Designing a nanobody against a stress responsive A/B barrel protein

An arginine projected from a helix of the target, a stress responsive A/B barrel domain-containing protein from Oscillatoriales. Its side chain offered a charged tip for hydrogen bonds and a long carbon stem for packing. Nothing here was measured: all structures and binding effects were computational predictions.

The target sequence: MPKIPLTSLGGLLIVAAFKLGQMNPTVAIASNPEPPSPSEPPVHHIVLIKLQPDVTPEEIEQTIEDNRRLISAIPGVLEVSLGPKARDDREVHLKDYDLGLYVKLSNNADLDIYGPHPNHQEFLARNRSKIANIRVIDFYGE

The starting nanobody: QVQLQESGGGLVQAGGSLRLSCAASGSTDSIDSMGWYRQAPGKQREFVAISSRGGTIYAGSVKGRFTISRDNAKNTVYLQMNSLEPEDTAVYYCNVEAQGRFYWGQGTQVTVSA

Folding the sequences together gives this model.
Amino acid sequence: MPKIPLTSLGGLLIVAAFKLGQMNPTVAIASNPEPPSPSEPPVHHIVLIKLQPDVTPEEIEQTIEDNRRLISAIPGVLEVSLGPKARDDREVHLKDYDLGLYVKLSNNADLDIYGPHPNHQEFLARNRSKIANIRVIDFYGE
Amino acid sequence: QVQLQESGGGLVQAGGSLRLSCAASGSTDSIDSMGWYRQAPGKQREFVAISSRGGTIYAGSVKGRFTISRDNAKNTVYLQMNSLEPEDTAVYYCNVEAQGRFYWGQGTQVTVSA
């Protein structure tokens, strides 16, 4: 079954979350049409992790090491990073989290490989007693 | 909210077997994984076994002796523990992941005598 382009695509032209309010333009005419892109764009997987109150700095270091060892080896993972908040001093900053996890995946289908992958499950098994909750954002990008 | 009810712990001689059960109730429509952890006195809680859509993972110290299984219709996870050793003595905790939240049972004591 093909992926759902509607949450992501755009195919069109132009584009998915059109700026609405506006014309739609579908201005379907194009001057020089480009060939359609053959593949989905990468997916950026972001997790905000709130830790249990009694988690120590040493336990955080172990979690970061587990992430580097286990998550980076999962097929389709292009980048991975895990670390503490860099800033929270502006009104628009989210404040109620302790660690940010970033994973770049080669396409949307790789989320279905990532989640159940044994390395991801081992990371969770080793670390979930430290976690109070998570919130997740998944979005396309290049 | 998910509530967990564990059962099946007890005292057993080395080499024996026990079967633990954990039934989940409440908002159970999106359970992603169910599994078991244990904590011996003076030690950190450690992973034992997890069952998820991606399959089953065991801690190295129990692989080949313990078997996790699930009854999804009852939202219940089991741990069959065979060839028990005194080092398996611990409080065993059920854990459920649902929609990004982790839920823990109150624990059931397993004691393996030499």

Numbering ran sequentially along each chain, without an antibody scheme. All substitutions were in the binder, and all residues numbered above 114 belonged to the target.

That arginine, Arg128, began with hydrogen bonds to binder Ser33, Tyr37 and Asn95 and a salt bridge to binder Glu97. The binder's Phe102 and Trp104 also leaned on it, while its Phe47 and Ile57 met target Ala125 and Gln121, respectively.

The first design made Ser52→Gly and Arg53→Lys in CDR2, the second binding loop. Ser52 had brushed target Gln121, and Arg53 had no lasting contact. The variant showed poorer predicted binding than the start, which was retained. It could not be placed reliably on the target, so the contacts offered no explanation.

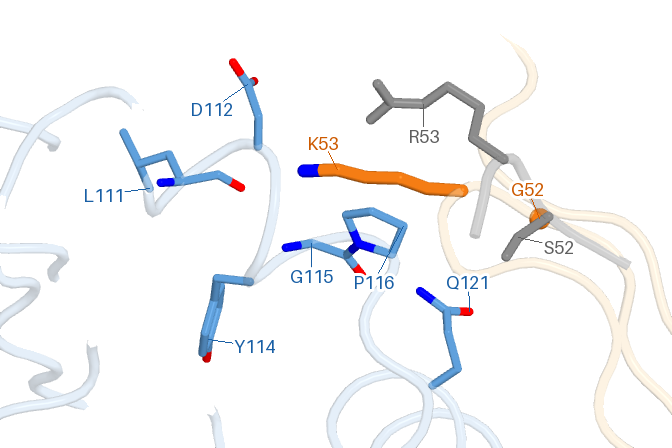
Ser52→Gly and Arg53→Lys, with old side chains gray, new ones orange, and target residues including Pro116 and Gln121 blue. In every panel, a dashed line is a polar contact in that particular model; the discussion ignores those that don't recur across predictions.

Gly54→Trp in CDR2 was paired with Arg101→Asn in CDR3. Gly54 had only grazed target Pro116, and Arg101 had no steady partner. The predicted grip tightened greatly, making this the best design so far. In a shifted pose, Trp54 lay against target Gly115, Pro116 and His120, while Asn101 skimmed the target strand at Ala132, Asn133 and Arg135. Binder Ile50 met Arg128 as Trp104 left it, and Phe102 gained packing and a backbone hydrogen bond with Ala132. The broad indole ring probably covered surface that glycine could not, though neither substitution was tested alone. Both were carried forward.

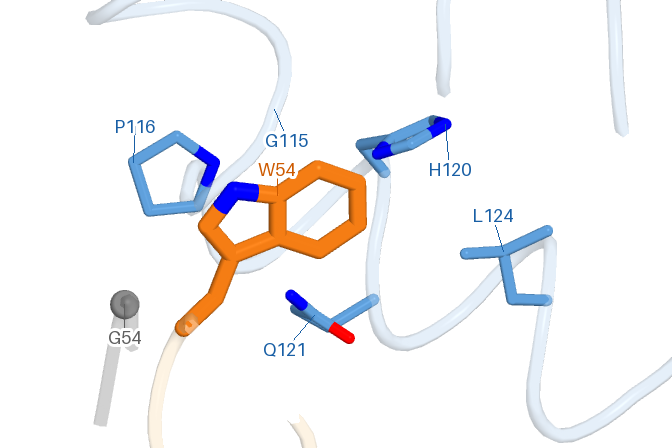
Gly54→Trp beside target Gly115, Pro116 and His120.

Ser52→Leu and Asn95→Glu replaced a faint contact with target Gln121 and a hydrogen bond to Arg128. Their effect was to reduce predicted binding sharply, and they were dropped. Glu95 did form a salt bridge with Arg128, but Leu52 found no partner, Trp54 left His120, and Tyr37 lost its hydrogen bond to the Ala125 backbone. The new charge pair apparently could not repay the losses around it.

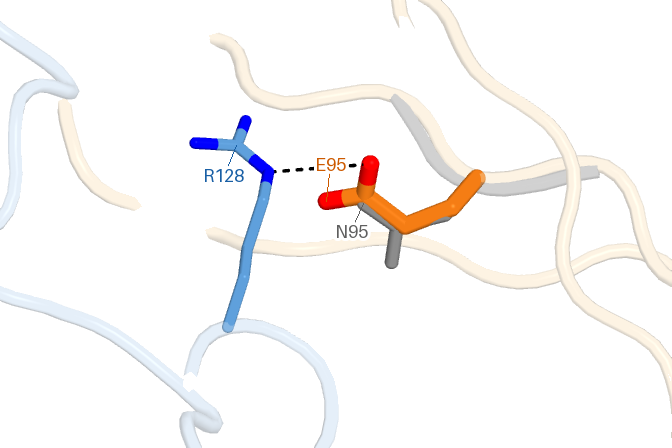
Asn95→Glu beside target Arg128.

Trp54→Gly and Asn101→Gln changed the ring on target Gly115, Pro116 and His120 and the amide near the strand. They rendered the modelled binder far less sticky than the best design so far, with no dependable pose. Since glutamine preserved the amide, losing the ring seemed the likelier cause.

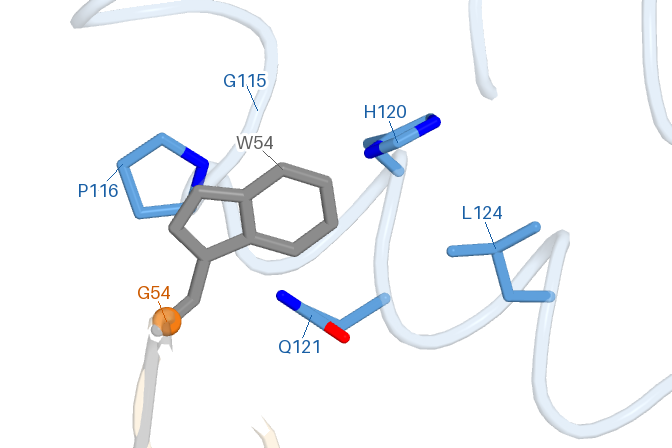
Trp54→Gly with target Gly115, Pro116 and His120.

Next came Asn101→Leu and Phe102→Leu. Asn101 had touched the strand lightly, whereas Phe102 had rested against target Arg128 and the stretch from Ile131 to Ile134. The variant showed much poorer predicted binding and was set aside. Its placement was uncertain, but leucine may have been too small to span the surface beneath the phenyl ring.

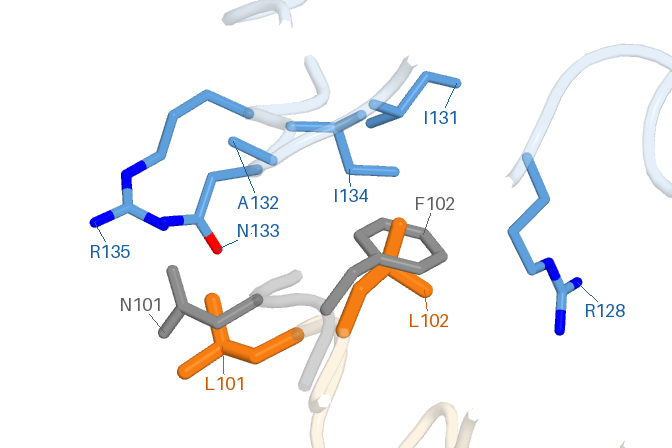
Asn101→Leu and Phe102→Leu with target Arg128 and Ile131 through Arg135.

Ile50→Asp and Trp54→Met altered the side chains lying on target Arg128 and on the patch around Pro116. The computed grip loosened greatly, and neither was kept. The binder shifted, leaving Asp50 scarcely touching Arg128 and Met54 without steady contact, while Tyr37 moved its hydrogen bond from Ala125 to Arg128. A negative charge near the arginine and a flexible chain near the patch seemed poor replacements for fitted nonpolar surfaces.

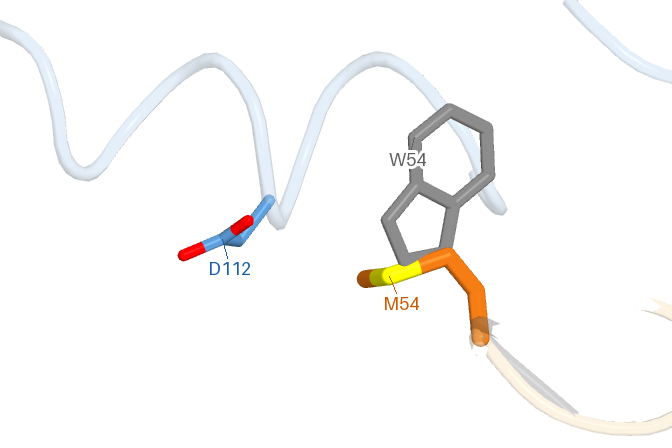
Trp54→Met with target Asp112.

Ser52→Phe and Glu97→Tyr put aromatic rings in place of the serine near target Gln121 and the acid paired with Arg128. What they did was cut predicted binding steeply relative to the best design so far. No trustworthy pose emerged. Crowding by either ring, or loss of the charge pair, could have contributed.

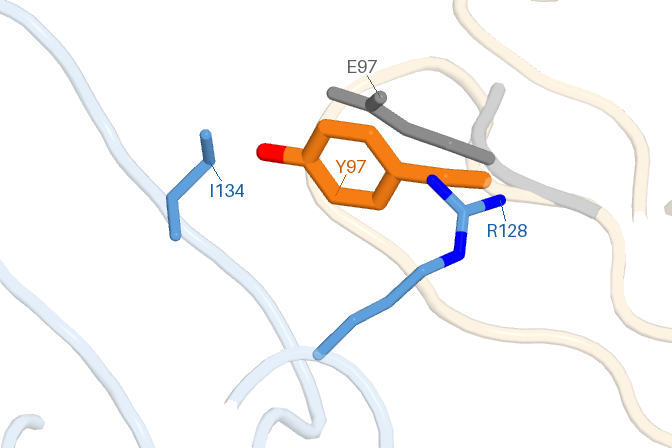
Glu97→Tyr beside target Arg128 and Ile134.

Another design combined Ser52→Asp, again near target Gln121, with Gly100→Tyr. The backbone of Gly100 had been hydrogen-bonded to that of target Ile134. The pair left the binder far less sticky in the prediction and was discarded. The binding geometry was unresolved, but glycine can adopt backbone angles that other residues resist, and pairing with the strand may have required them.

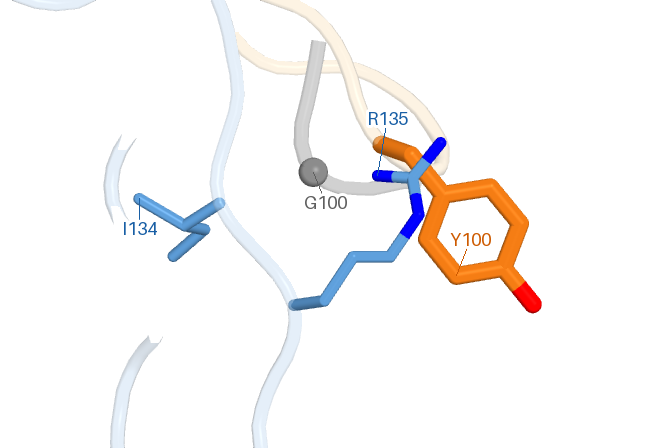
Gly100→Tyr beside target Ile134 and Arg135.

Glu97→Thr and Asn101→Lys exchanged the salt-bridge partner of target Arg128 and the amide that brushed Arg135. The variant showed much poorer computed binding than the best design so far, and no clear pose. Both changes made CDR3 more positive, which plausibly suited a surface bearing these arginines badly.

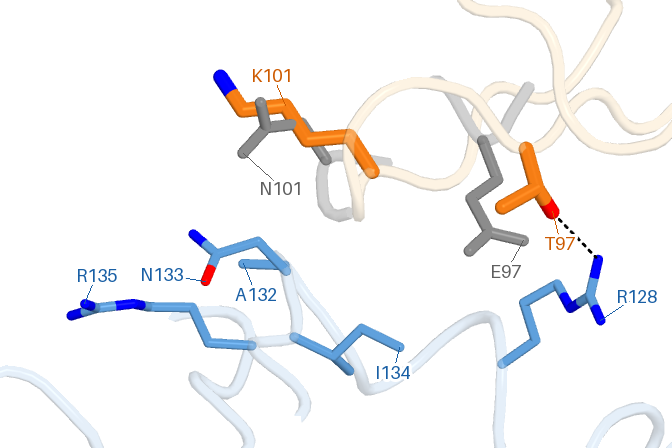
Glu97→Thr and Asn101→Lys with target Arg128, Asn133 and Arg135.

Gly100→Pro and Asn101→Ile changed the glycine bonded to target Ile134 and its neighbour alongside the strand. The predicted grip slackened greatly, and the pair was dropped. The binder had no reliable position. Proline, with its constrained backbone and no amide hydrogen, may have prevented strand pairing, though isoleucine could have shared the blame.

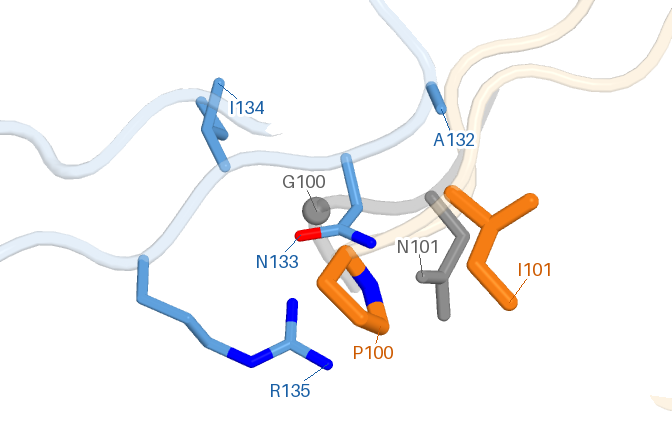
Gly100→Pro and Asn101→Ile beside target Ala132 through Arg135.

Ser33→Trp in CDR1 came with Gln99→Asp in CDR3. Ser33 had hydrogen-bonded to target Arg128, and Gln99 had just reached Arg135. Their net effect was to reduce predicted binding heavily, so neither was retained. Trp33 pressed on Leu124 and Arg128, and Asp99 made a backbone hydrogen bond with Arg135. However, the pose moved, costing the Glu97 salt bridge and the packing of Ile50 on Arg128 and Trp54 on His120. The large ring probably displaced the arginine's other partners.

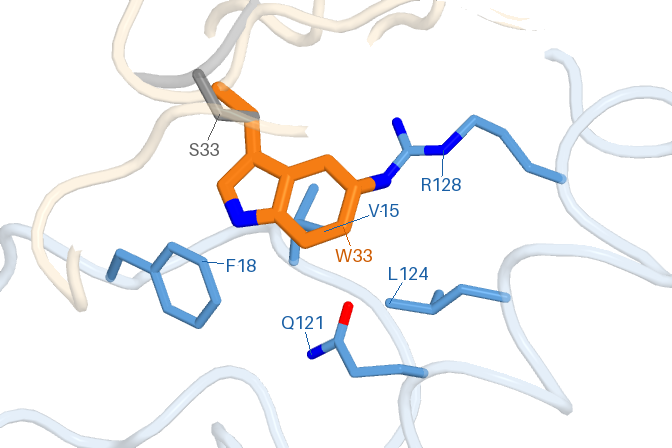
Ser33→Trp with target Gln121, Leu124 and Arg128.

Trp54→Leu and Asn101→Trp took the indole from the patch around target Pro116 and put one at the position skimming the strand. This made the modelled binder far less sticky than the best design so far, and its pose was uncertain. Leucine may have covered the patch poorly, or tryptophan may have crowded the strand.

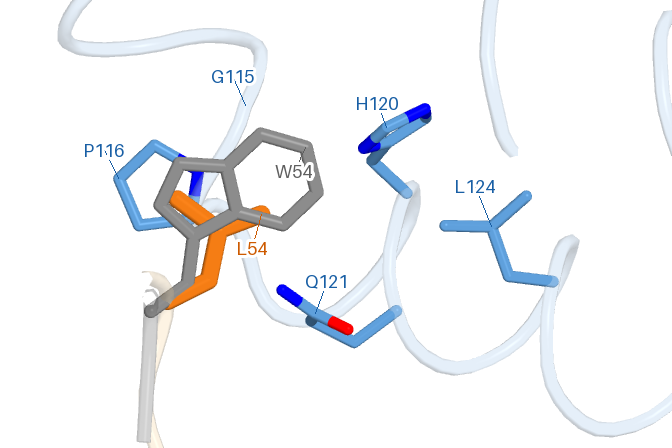
Trp54→Leu beside target Gly115, Pro116 and His120.

Ser52→Asn was tried with Ala98→Val. Ser52 had been in slight contact with target Gln121, while Ala98 in CDR3 had no steady partner. The variant showed much better predicted binding and became the best design so far, with both substitutions kept. Asn52 hydrogen-bonded to Gln121, suggesting that a neutral amide supplied suitable reach and polarity. Val98 still made no lasting contact, although it might have shaped the loop. The Glu97 salt bridge and the Tyr37 bond to Ala125 both disappeared, so the contacts explained the gain only partly.

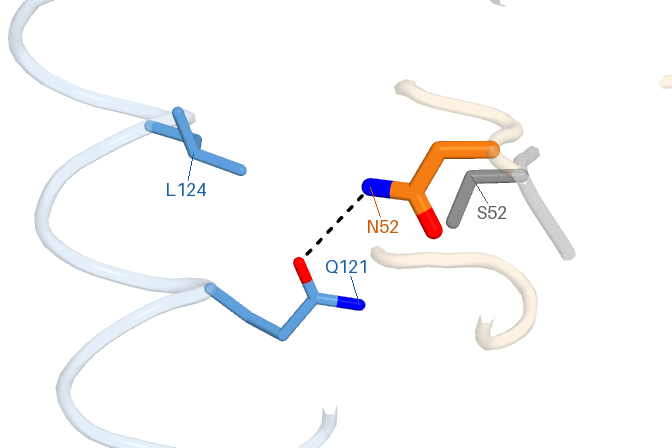
Ser52→Asn beside target Gln121 and Leu124.

On this background, Trp54→Gly and Asn101→Arg restored two starting residues. Trp54 had covered the patch around target Pro116, and Asn101 by now hydrogen-bonded to Asn133. The predicted grip loosened drastically, and the reversal was rejected. No convincing pose remained, suggesting that Asn52 and Val98 could not stand in for the earlier pair.

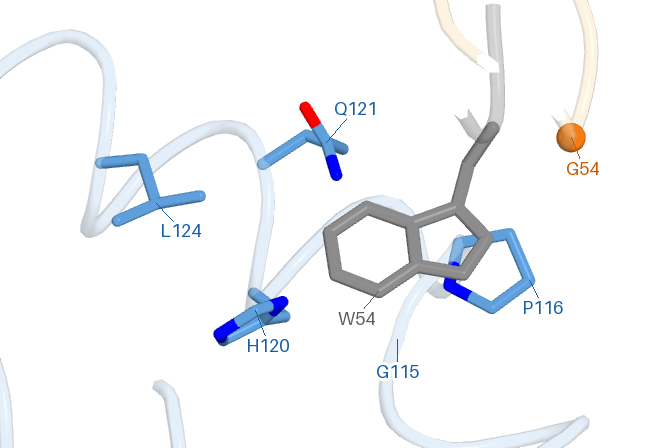
Trp54→Gly with target Pro116, His120 and Gln121.

Gly35→Ala in CDR1 and Ile50→Leu in CDR2 both lay by target Arg128, which the glycine had grazed and the isoleucine had rested against. What they did was boost predicted binding, and both entered the best design so far. Ala35 now packed against Arg128, Leu50 reached Leu124 as well as Arg128, and Tyr37 gained a hydrogen bond to the Ser129 backbone. An added methyl group and a relocated branch probably filled gaps without evicting the arginine's polar partners.

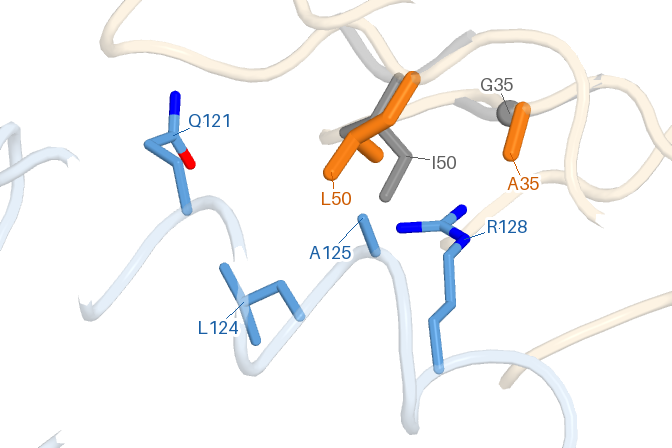
Gly35→Ala and Ile50→Leu with target Leu124, Ala125 and Arg128.

Ser33→Phe and Asn95→Phe replaced small polar residues that had each hydrogen-bonded to target Arg128. They rendered the binder far less sticky in the prediction and were not kept. Both rings contacted Arg128, and Phe95 also met Ser129, but the binder shifted. Ala35 and Leu50 came off the arginine, and Tyr37 lost its bond to Ser129. Bulky packing apparently could not replace the close polar fit.

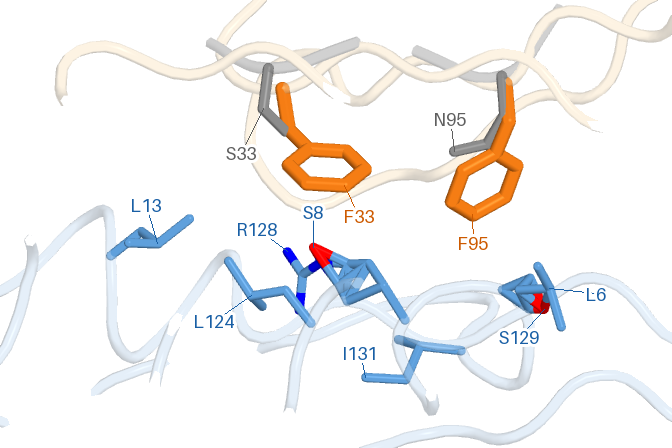
Ser33→Phe and Asn95→Phe with target Leu124, Arg128 and Ser129.

Gly55→Leu and Gly100→Leu added side chains in CDR2 and CDR3. Gly55 had brushed target Gln121, and Gly100 had made backbone hydrogen bonds with Asn133 and Ile134. The variant showed much poorer predicted binding than the best design so far. In an altered pose, Leu55 lay on Pro118 and Gln121 and the Glu97 salt bridge returned, but Leu100 hardly reached Ile134. Ala35 left Arg128, and the backbone hydrogen bonds linking Ser33 to Arg128 and Tyr37 to Ser129 were lost. Disrupted strand pairing was a plausible cause, consistent with the tyrosine and proline designs at position 100.

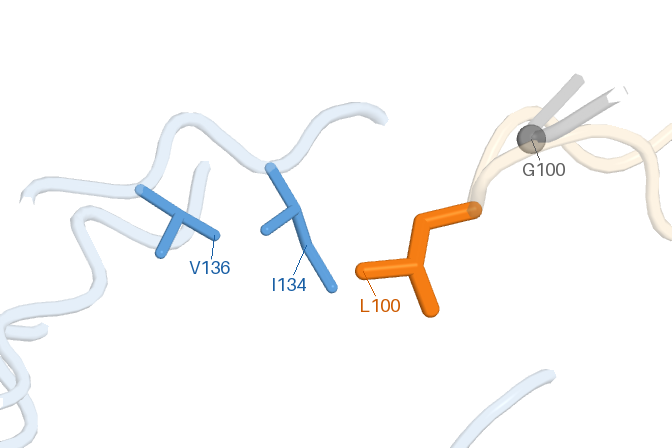
Gly100→Leu beside target Ile134 and Val136.

The best design overall carried Gly35→Ala, Ile50→Leu, Ser52→Asn, Gly54→Trp, Ala98→Val and Arg101→Asn. It was predicted to bind far better than the start, with a confidently modelled interface.

Its sequence: QVQLQESGGGLVQAGGSLRLSCAASGSTDSIDSMAWYRQAPGKQREFVALSNRWGTIYAGSVKGRFTISRDNAKNTVYLQMNSLEPEDTAVYYCNVEVQGNFYWGQGTQVTVSA

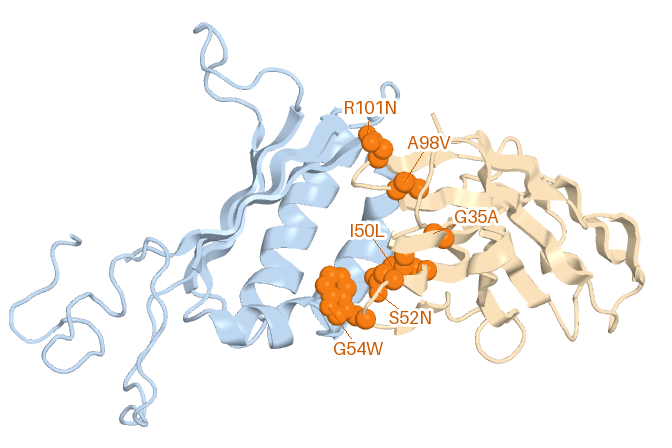
The whole final complex, with the target pale blue, the binder pale orange, and side chains that differ from the start as orange spheres.

The predictions favored a snug enclosure for target Arg128, with small polar residues for hydrogen bonding (binder Ser33 and Asn95) and modest nonpolar ones for packing (Ala35 and Leu50). Along the target's helical surface, they favored a broad aromatic ring at binder position 54 over Gly115, Pro116 and His120, and a neutral amide at 52 facing Gln121, supported by binder Tyr37, Phe47, Ile57 and Trp104. Along the target strand, they favored backbone hydrogen bonding by CDR3, with glycine at 100, asparagine at 101 and phenylalanine at 102.

Because substitutions always came in pairs, these individual preferences remained inferences. The predictions argued against bulky rings at binder positions 33 and 95, shrinking Trp54 or Phe102, and replacing Gly100. They also gave no reward to designs that added acids around target Arg128, where an extra salt bridge appeared to be worth less than preserving the surrounding fit.